# Minibinder edits against a PadR domain protein

The target is the transcription regulator PadR N-terminal domain-containing protein from Gammaproteobacteria.

Target sequence: MSDTEPHLKKFQKELSTGTVSLVLLAVLAQSGEPLYGYQIAKRLEQTGDPLLGGKQSALYPVLRNLSAAGLADSHVEPSVSGPPRRYYRITPLGRRVLAEWRTSWDTTRQSVDAVLEGQLR

Starting binder: SNLTLEYVFSTAPTGDKSSDERLDEALDKLYDIADSADLSSDSRQLIKDWLDFLAEQDSGRYTFDAGNARVFIGKENGEFTLRITYLN

Modelled complex:
Amino acid sequence: MSDTEPHLKKFQKELSTGTVSLVLLAVLAQSGEPLYGYQIAKRLEQTGDPLLGGKQSALYPVLRNLSAAGLADSHVEPSVSGPPRRYYRITPLGRRVLAEWRTSWDTTRQSVDAVLEGQLR
Amino acid sequence: SNLTLEYVFSTAPTGDKSSDERLDEALDKLYDIADSADLSSDSRQLIKDWLDFLAEQDSGRYTFDAGNARVFIGKENGEFTLRITYLN
């Protein structure tokens, strides 16, 4: 294993921690219908986003926190062939917060890129 | 002769961790266990779906079939339990 790989893993973890709420809220906002954990994970897998690490279990704490903050809400539906499932959807507050987070992300992304390219002013 | 594997994790708070943090850790470990089970991907996903449901309950006990295994999950008395019994 290269001597740089532990540093890359640490960096990726820190990035994911700071951005996972943004990505999950955006996934909910882009859906025309409520989604449960597996469906959310499948949507993220299709994007190929390395920031989320790929574990479905990592989504539960984030979804719980979004719901507690009122940015998403949920309801439970019975299932024919498995457990009842908790479906999540974005709230009106969540949509407003997401818009602000997108703006903040755009500013952060531009600032970081400027530093990396030597374009500081 | 059936093979039974049982995994029990405490979710009781400690001096360093809340009950919610302990639950999140237990769920993460139980997901890894389910992904390592000698079952089809559909059966492993069914176990994870049930773990998600139970994690959201205050308590509960459920038994269900997943492929050729009988699965028990339990959340009570500060413990989160997964038991997989492979039927042959």
């Amino acid at each position: 294993m290269s001597d740089t790989e532990p540093h890359l893993k640490k960096f990726q973890k820190e990035l994911s921690t700071g951005t996972v709420s943004l990505v999950l809220l955006a996934v909910l906002a882009q859906s025309g219908e409520p989604l449960y954990g597996y469906q959310i994970a499948k949507r993220l897998e299709q994007t190929g986003d390395p920031l989320l690490g790929g574990k479905q279990s990592a989504l539960y704490p984030v979804l719980r926190n979004l719901s507690a903050a009122g940015l998403a809400d949920s309801h439970v539906e019975p299932s024919v062939s498995g457990p009842p499932r908790r479906y999540y959807r974005i709230t009106p507050l969540g949509r407003r917060v997401l818009a602000e987070w997108r703006t903040s992300w755009d500013t952060t992304r531009q600032s970081v890129d400027a530093v990396l390219e030597g374009q500081l002013r | 002769s059936n093979l039974t594997l049982e995994y029990v994790f405490s979710t009781a708070p400690t001096g360093d961790k809340s009950s919610d943090e302990r639950l999140d850790e237990a769920l993460d470990k139980l997901y890894d266990i389910a992904d390592s089970a000698d079952l089809s991907s559909d059966s492993r996903q069914l176990i994870k779906d049930w773990l998600d449901f139970l994690a959201e309950q205050d308590s509960g006990r459920y038994t269900f079939d997943a492929g050729n295994a009988r699965v028990f999950i339990g959340k009570e008395n500060g413990e989160f339990t997964l038991r997989i019994t492979y039927l042959n």

All structures and outcomes here are computed predictions, and none has been tested by experiment.

## Helix 1 and the sheet

Round 1 makes the edit L23E, and the predicted verdict is strongly stabilizing for binding. L23, on binder helix 1, has no steady partner, whereas E23 forms a salt bridge with the target's R64. The pose shifts: binder D20 takes over from D24 against target P61 and R64, binder E21 pairs with target K13, and binder D28 loses its hydrogen bond to target S57. The gain probably comes from matching more acidic side chains to the target's positive charges. This variant becomes the baseline, the design on which further edits are made.

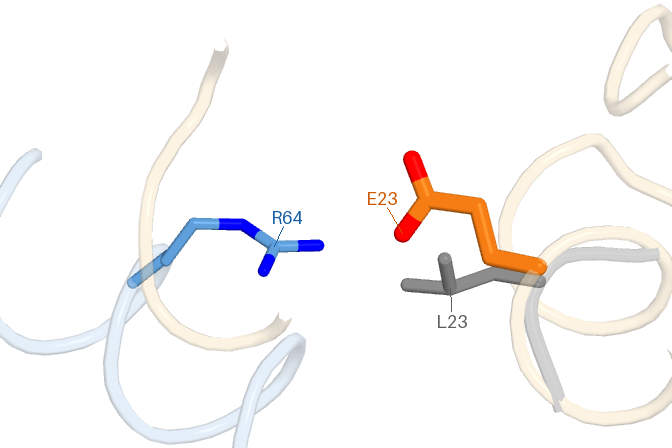
L23E beside target R64, with the old binder laid onto the new pose, the old side chain in gray, the new one in orange and the target in blue. Dashes in these pictures mark polar contacts in a single prediction; the description keeps to bonds found in a majority of the models.

Think of I73T, in round 2, as a neutral edit for predicted binding. Neither side chain at this strand 3 position keeps contact with the target. Binder D28 settles against target K55 without evident benefit, and the edit is not kept.

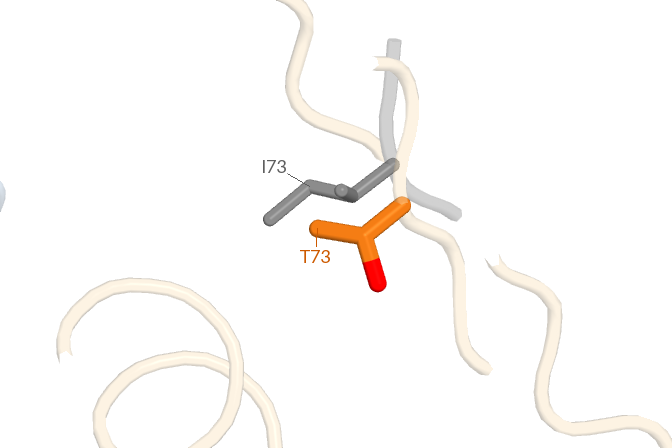
I73T, with no target residue near enough to draw.

## Helix 2 and the surface around target Y60 and P83

In round 3, E56L renders the binder neither more nor less potent at binding, as modelled. Binder E56 rests against target Y60 and Y88 and hydrogen-bonds to Y88. Leucine gives up that bond but lies against target Y60, L63, R86 and Y88, so broader packing may offset the loss. The baseline keeps E56.

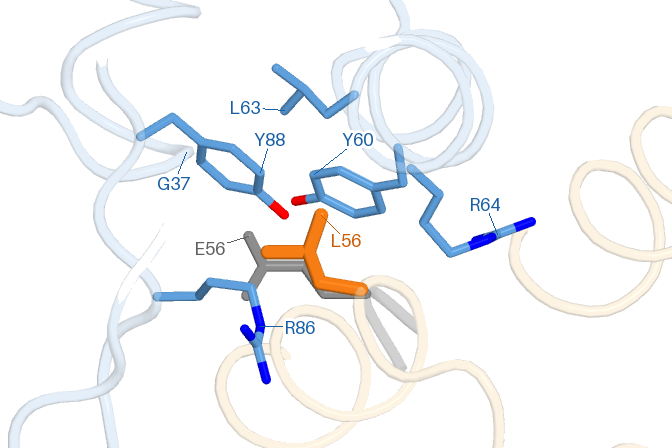
E56L among target G37, Y60, L63, R64, R86 and Y88.

Should the binder carry E56R, as in round 4, its affinity is expected to fall sharply. The variant cannot be placed reliably on the target, so its contacts are unknown. A plausible cause is that a long, positive side chain replaces the partner of target Y88, close to target R64 and R86.

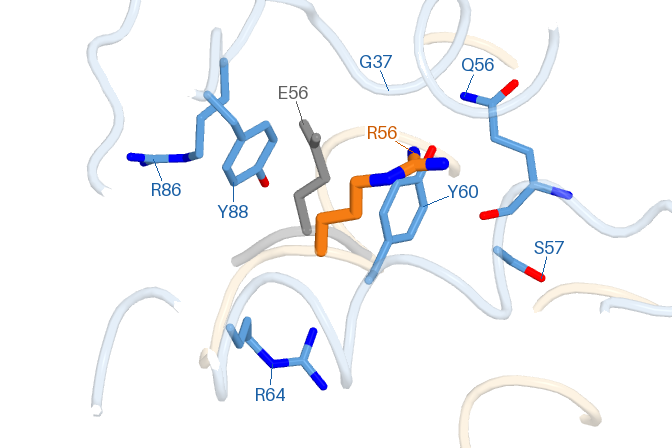
E56R laid onto the baseline pose, near target Y60, R64, R86 and Y88.

The F53Y change in round 5 is computed to be neutral for binding. Both rings sit against P83 and P84 in a target loop. Aromatic faces pack well on proline, and the added hydroxyl finds no partner. F53 stays.

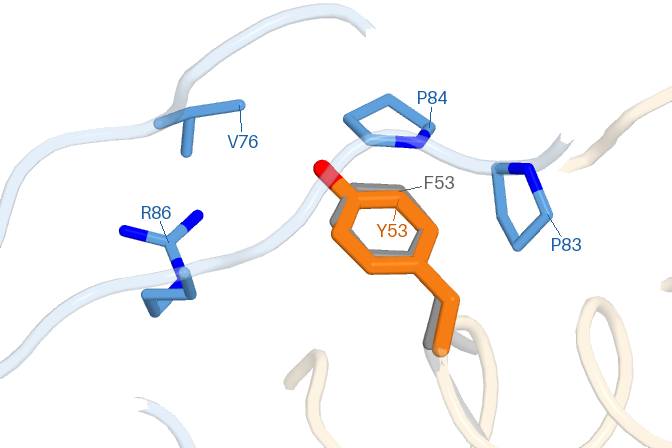
F53Y beside target V76, P83, P84 and R86.

If E56D+Q57F is introduced, as in round 6, predicted binding weakens greatly. Binder D56 bonds with target Y60 and R86 but leaves Y88, while F57 loses the hydrogen bond that Q57 makes to target R86. Helix 1 also slips back toward its starting arrangement, with binder D24 on target P61 and R64 and the salt bridges of binder D20 and E21 gone. Either edit could be responsible.

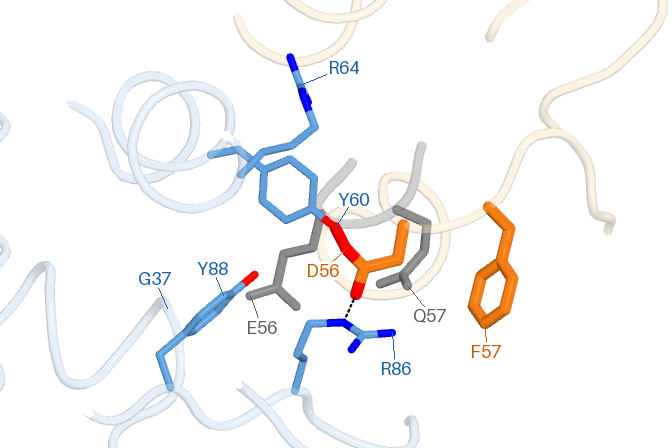
E56D+Q57F with target G37, Y60, R64, R86 and Y88.

Round 7 makes the edits E21T+F53T, and the predicted verdict is strongly destabilizing for binding. No dependable complex emerges. Threonine has neither the charge that binder E21 offers target K13 nor the ring that binder F53 lays on target P83 and P84, and both losses may contribute.

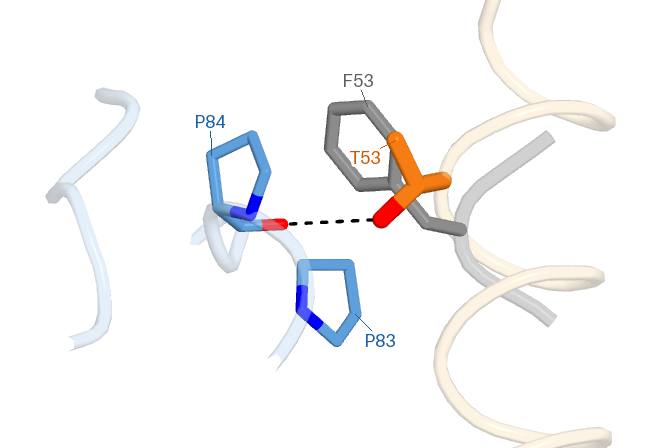
F53T beside target P83 and P84.

## The rim and the binder's C-terminus

Think of L46D, in round 8, as a downgrade to predicted binding. Binder L46, on helix 2, only grazes target S81, G82 and P83, and aspartate makes no lasting contact. So small a loss explains little, and the new charge may simply be poorly accommodated.

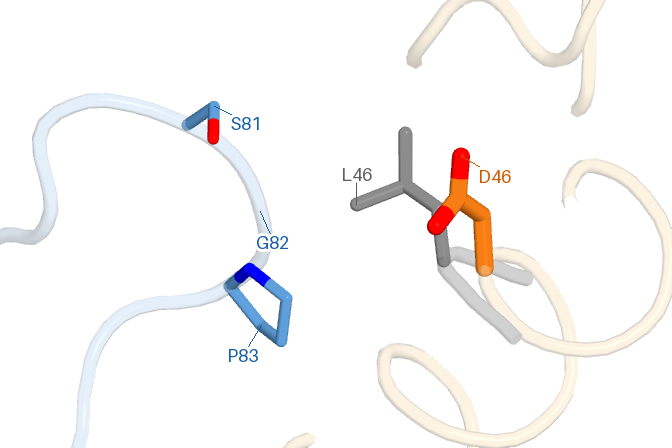
L46D near target S81, G82 and P83.

In round 9, L87F leaves the binder's modelled potency about where it is. Neither residue engages the target from this spot near the C-terminus, and the baseline still carries only L23E.

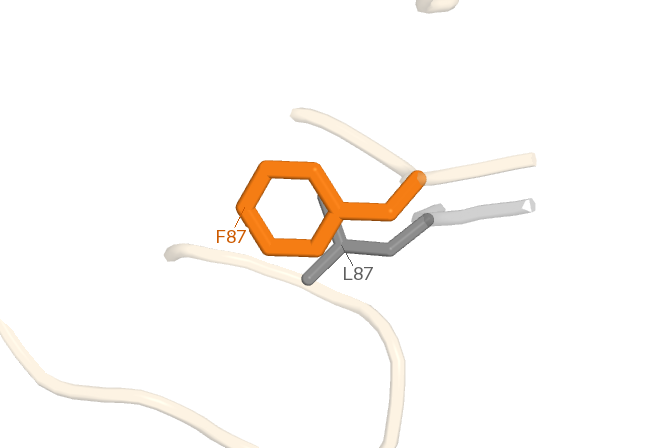
L87F, with no target residue within drawing range.

## The two helices along target K55 to R64

Should the binder carry E23H, as in round 10, its predicted affinity drops steeply. Histidine, mostly uncharged at neutral pH, loses the salt bridge to target R64 and merely brushes target Y60. Binder D20 and E21 lose their salt bridges too, and binder D24 returns to target P61 and R64. Together with round 1, this suggests that an acid at position 23 holds helix 1 in its favored placement.

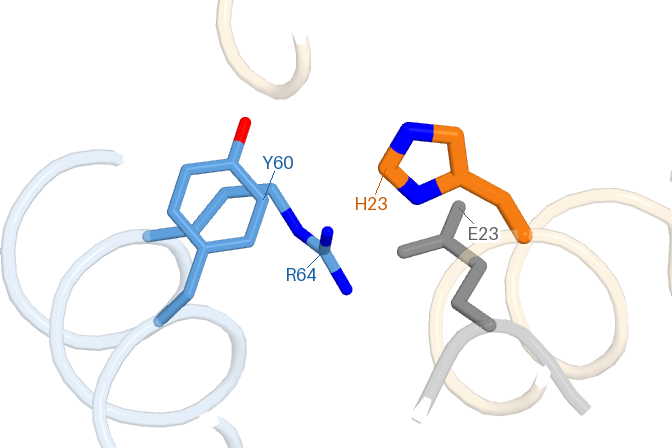
E23H with target Y60 and R64.

The W50V+A55Q change in round 11 badly hurts computed binding. In the baseline, binder W50 covers target G82, P83 and P84, while binder A55 fits against target Y60 and hydrogen-bonds through its backbone to target R64. The variant has no trustworthy placement. Valine may be too small to cover the loop, glutamine too large for its site, or both.

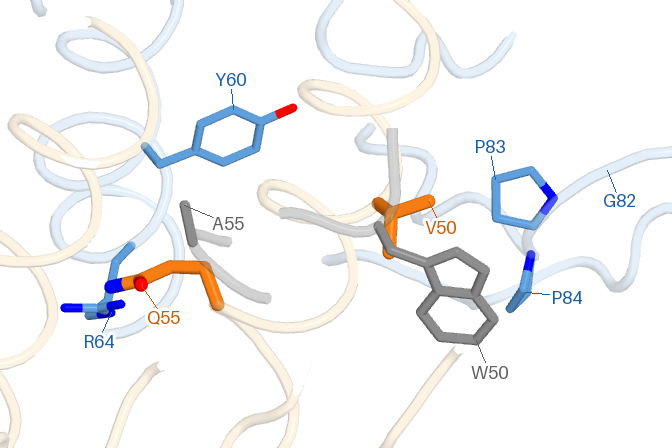
W50V+A55Q with target Y60, R64, G82, P83 and P84.

If D49H+A55I is introduced, as in round 12, binding is expected to weaken. Binder position 49 still touches target P83 and position 55 still touches target Y60, but the backbone hydrogen bond to target R64 disappears. Bulky isoleucine may disturb that approach, although the histidine cannot be ruled out as a cause.

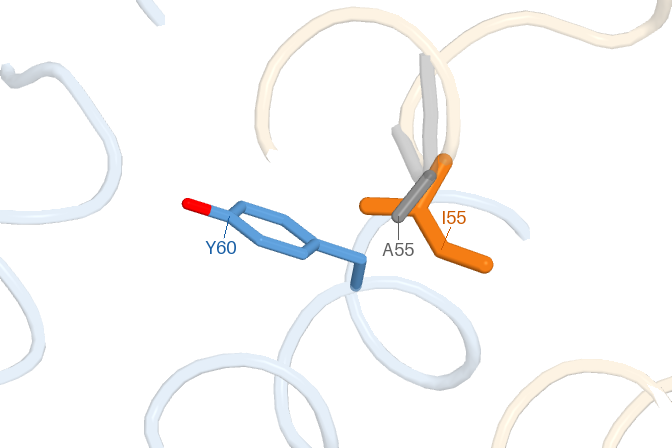
A55I beside target Y60.

Round 13 makes the edits D28V+D52E, and the predicted verdict is destabilizing for binding. Binder D28 pairs with target K55, whereas valine only skims target S57. Binder E52 gains a hydrogen bond to target Q56, which D52 hardly reaches. That bond apparently cannot make up for the lost pairing and a shifted pose that breaks the salt bridges of binder D20 and E21.

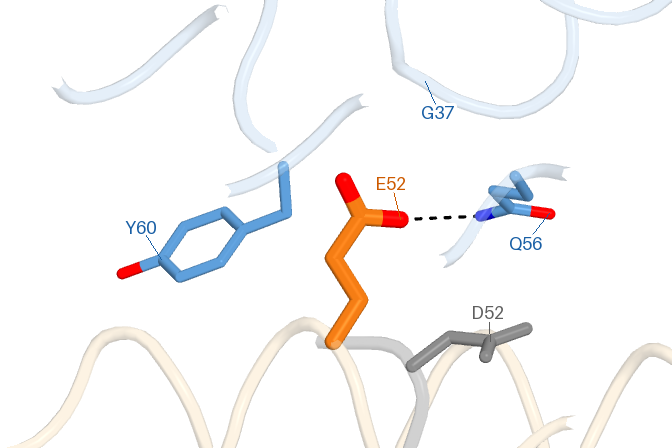
D52E with target G37, Q56 and Y60.

## The edge of the target's proline loop

Think of L46S, in round 14, as neutral for predicted binding. Serine gives up the same faint contacts with target S81, G82 and P83 as aspartate does in round 8, but without the penalty. That points to aspartate itself, perhaps its charge, as the earlier problem. The baseline keeps L46.

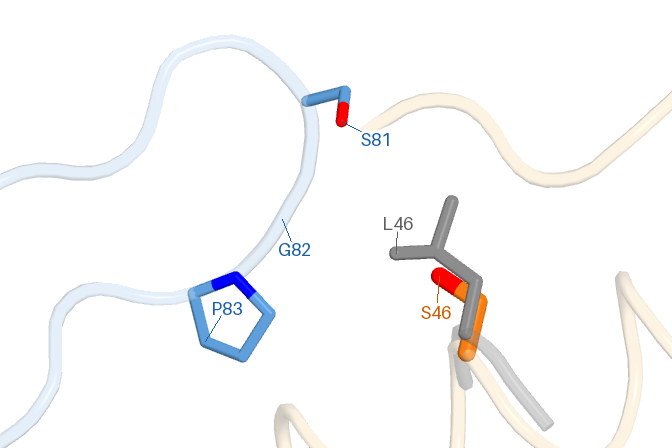
L46S near target S81, G82 and P83.

## Helix 1, the loop after helix 2 and strand 4

In round 15, D24V+Q57E renders the binder far more potent at binding, as modelled. Binder D24 has a salt bridge to target K55 and a hydrogen bond to target S57. Valine trades these for close packing on target S57, A58 and P61, a compact, partly nonpolar patch. Binder E57 turns the hydrogen bond with target R86 into a salt bridge. Binder L27 also gains contact with target Y60, as do binder D28 and Y31 with target S57. Snugger packing and better charge pairing may both help, but their shares cannot be separated. Both edits join L23E in the baseline.

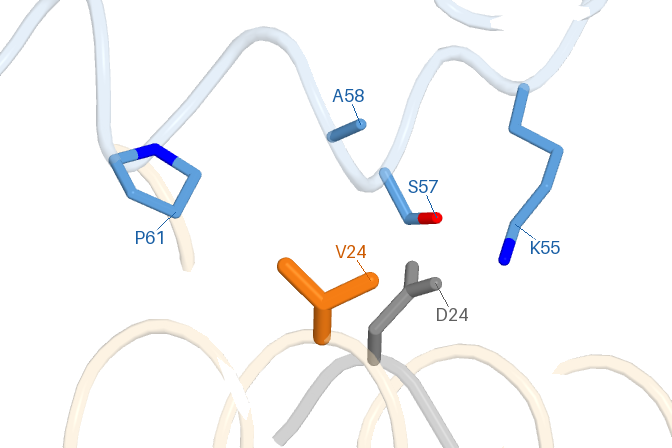
D24V with target K55, S57, A58 and P61.

Should the binder carry E79K, as in round 16, its predicted affinity holds steady. This strand 4 position has no stable target contact with either charge, and the edit is not kept.

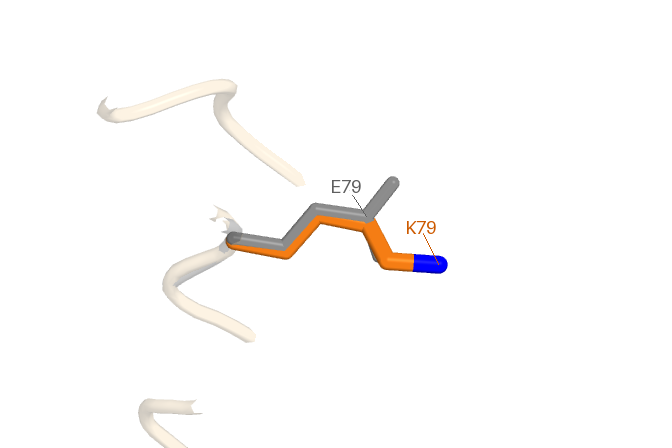
E79K, with no target residue close enough to show.

## The whole interface

The best design is L23E+D24V+Q57E, which is predicted to bind far better than the start and has a confidently modelled interface.

Final binder: SNLTLEYVFSTAPTGDKSSDEREVEALDKLYDIADSADLSSDSRQLIKDWLDFLAEEDSGRYTFDAGNARVFIGKENGEFTLRITYLN

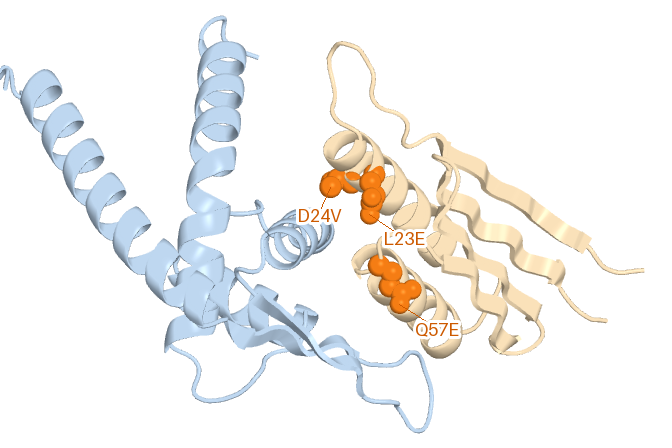
The final complex, with the target in pale blue, the binder in pale orange and the side chains of L23E+D24V+Q57E as orange spheres.

The predictions favor acidic side chains around a closely packed center. On binder helix 1, D20 and E23 meet target R64, E21 meets target K13, and D28 meets target K55. In the loop after helix 2, binder E57 meets target R86. The evidence is clearest for E23, whose effect is isolated by single edits.

For packing, the favored binder has valine at 24 against target A58 and P61, leucine at 27 and a small alanine at 55 against target Y60, and aromatic rings at 50 and 53 over target P83 and P84. Binder position 53 accepts phenylalanine or tyrosine, and 56 accepts glutamate or leucine, both of which reach target Y88. The edits tried at binder positions 73, 79 and 87, away from the interface, make little difference.

The predictions disfavor losing the binder's acid at 23, placing arginine at 56 and placing aspartate at 46. Less certainly, because these edits come in pairs, they also disfavor shrinking the rings at 50 and 53, enlarging 55, removing the acids at 21 and 28, and combining a shorter acid at 56 with a nonpolar residue at 57.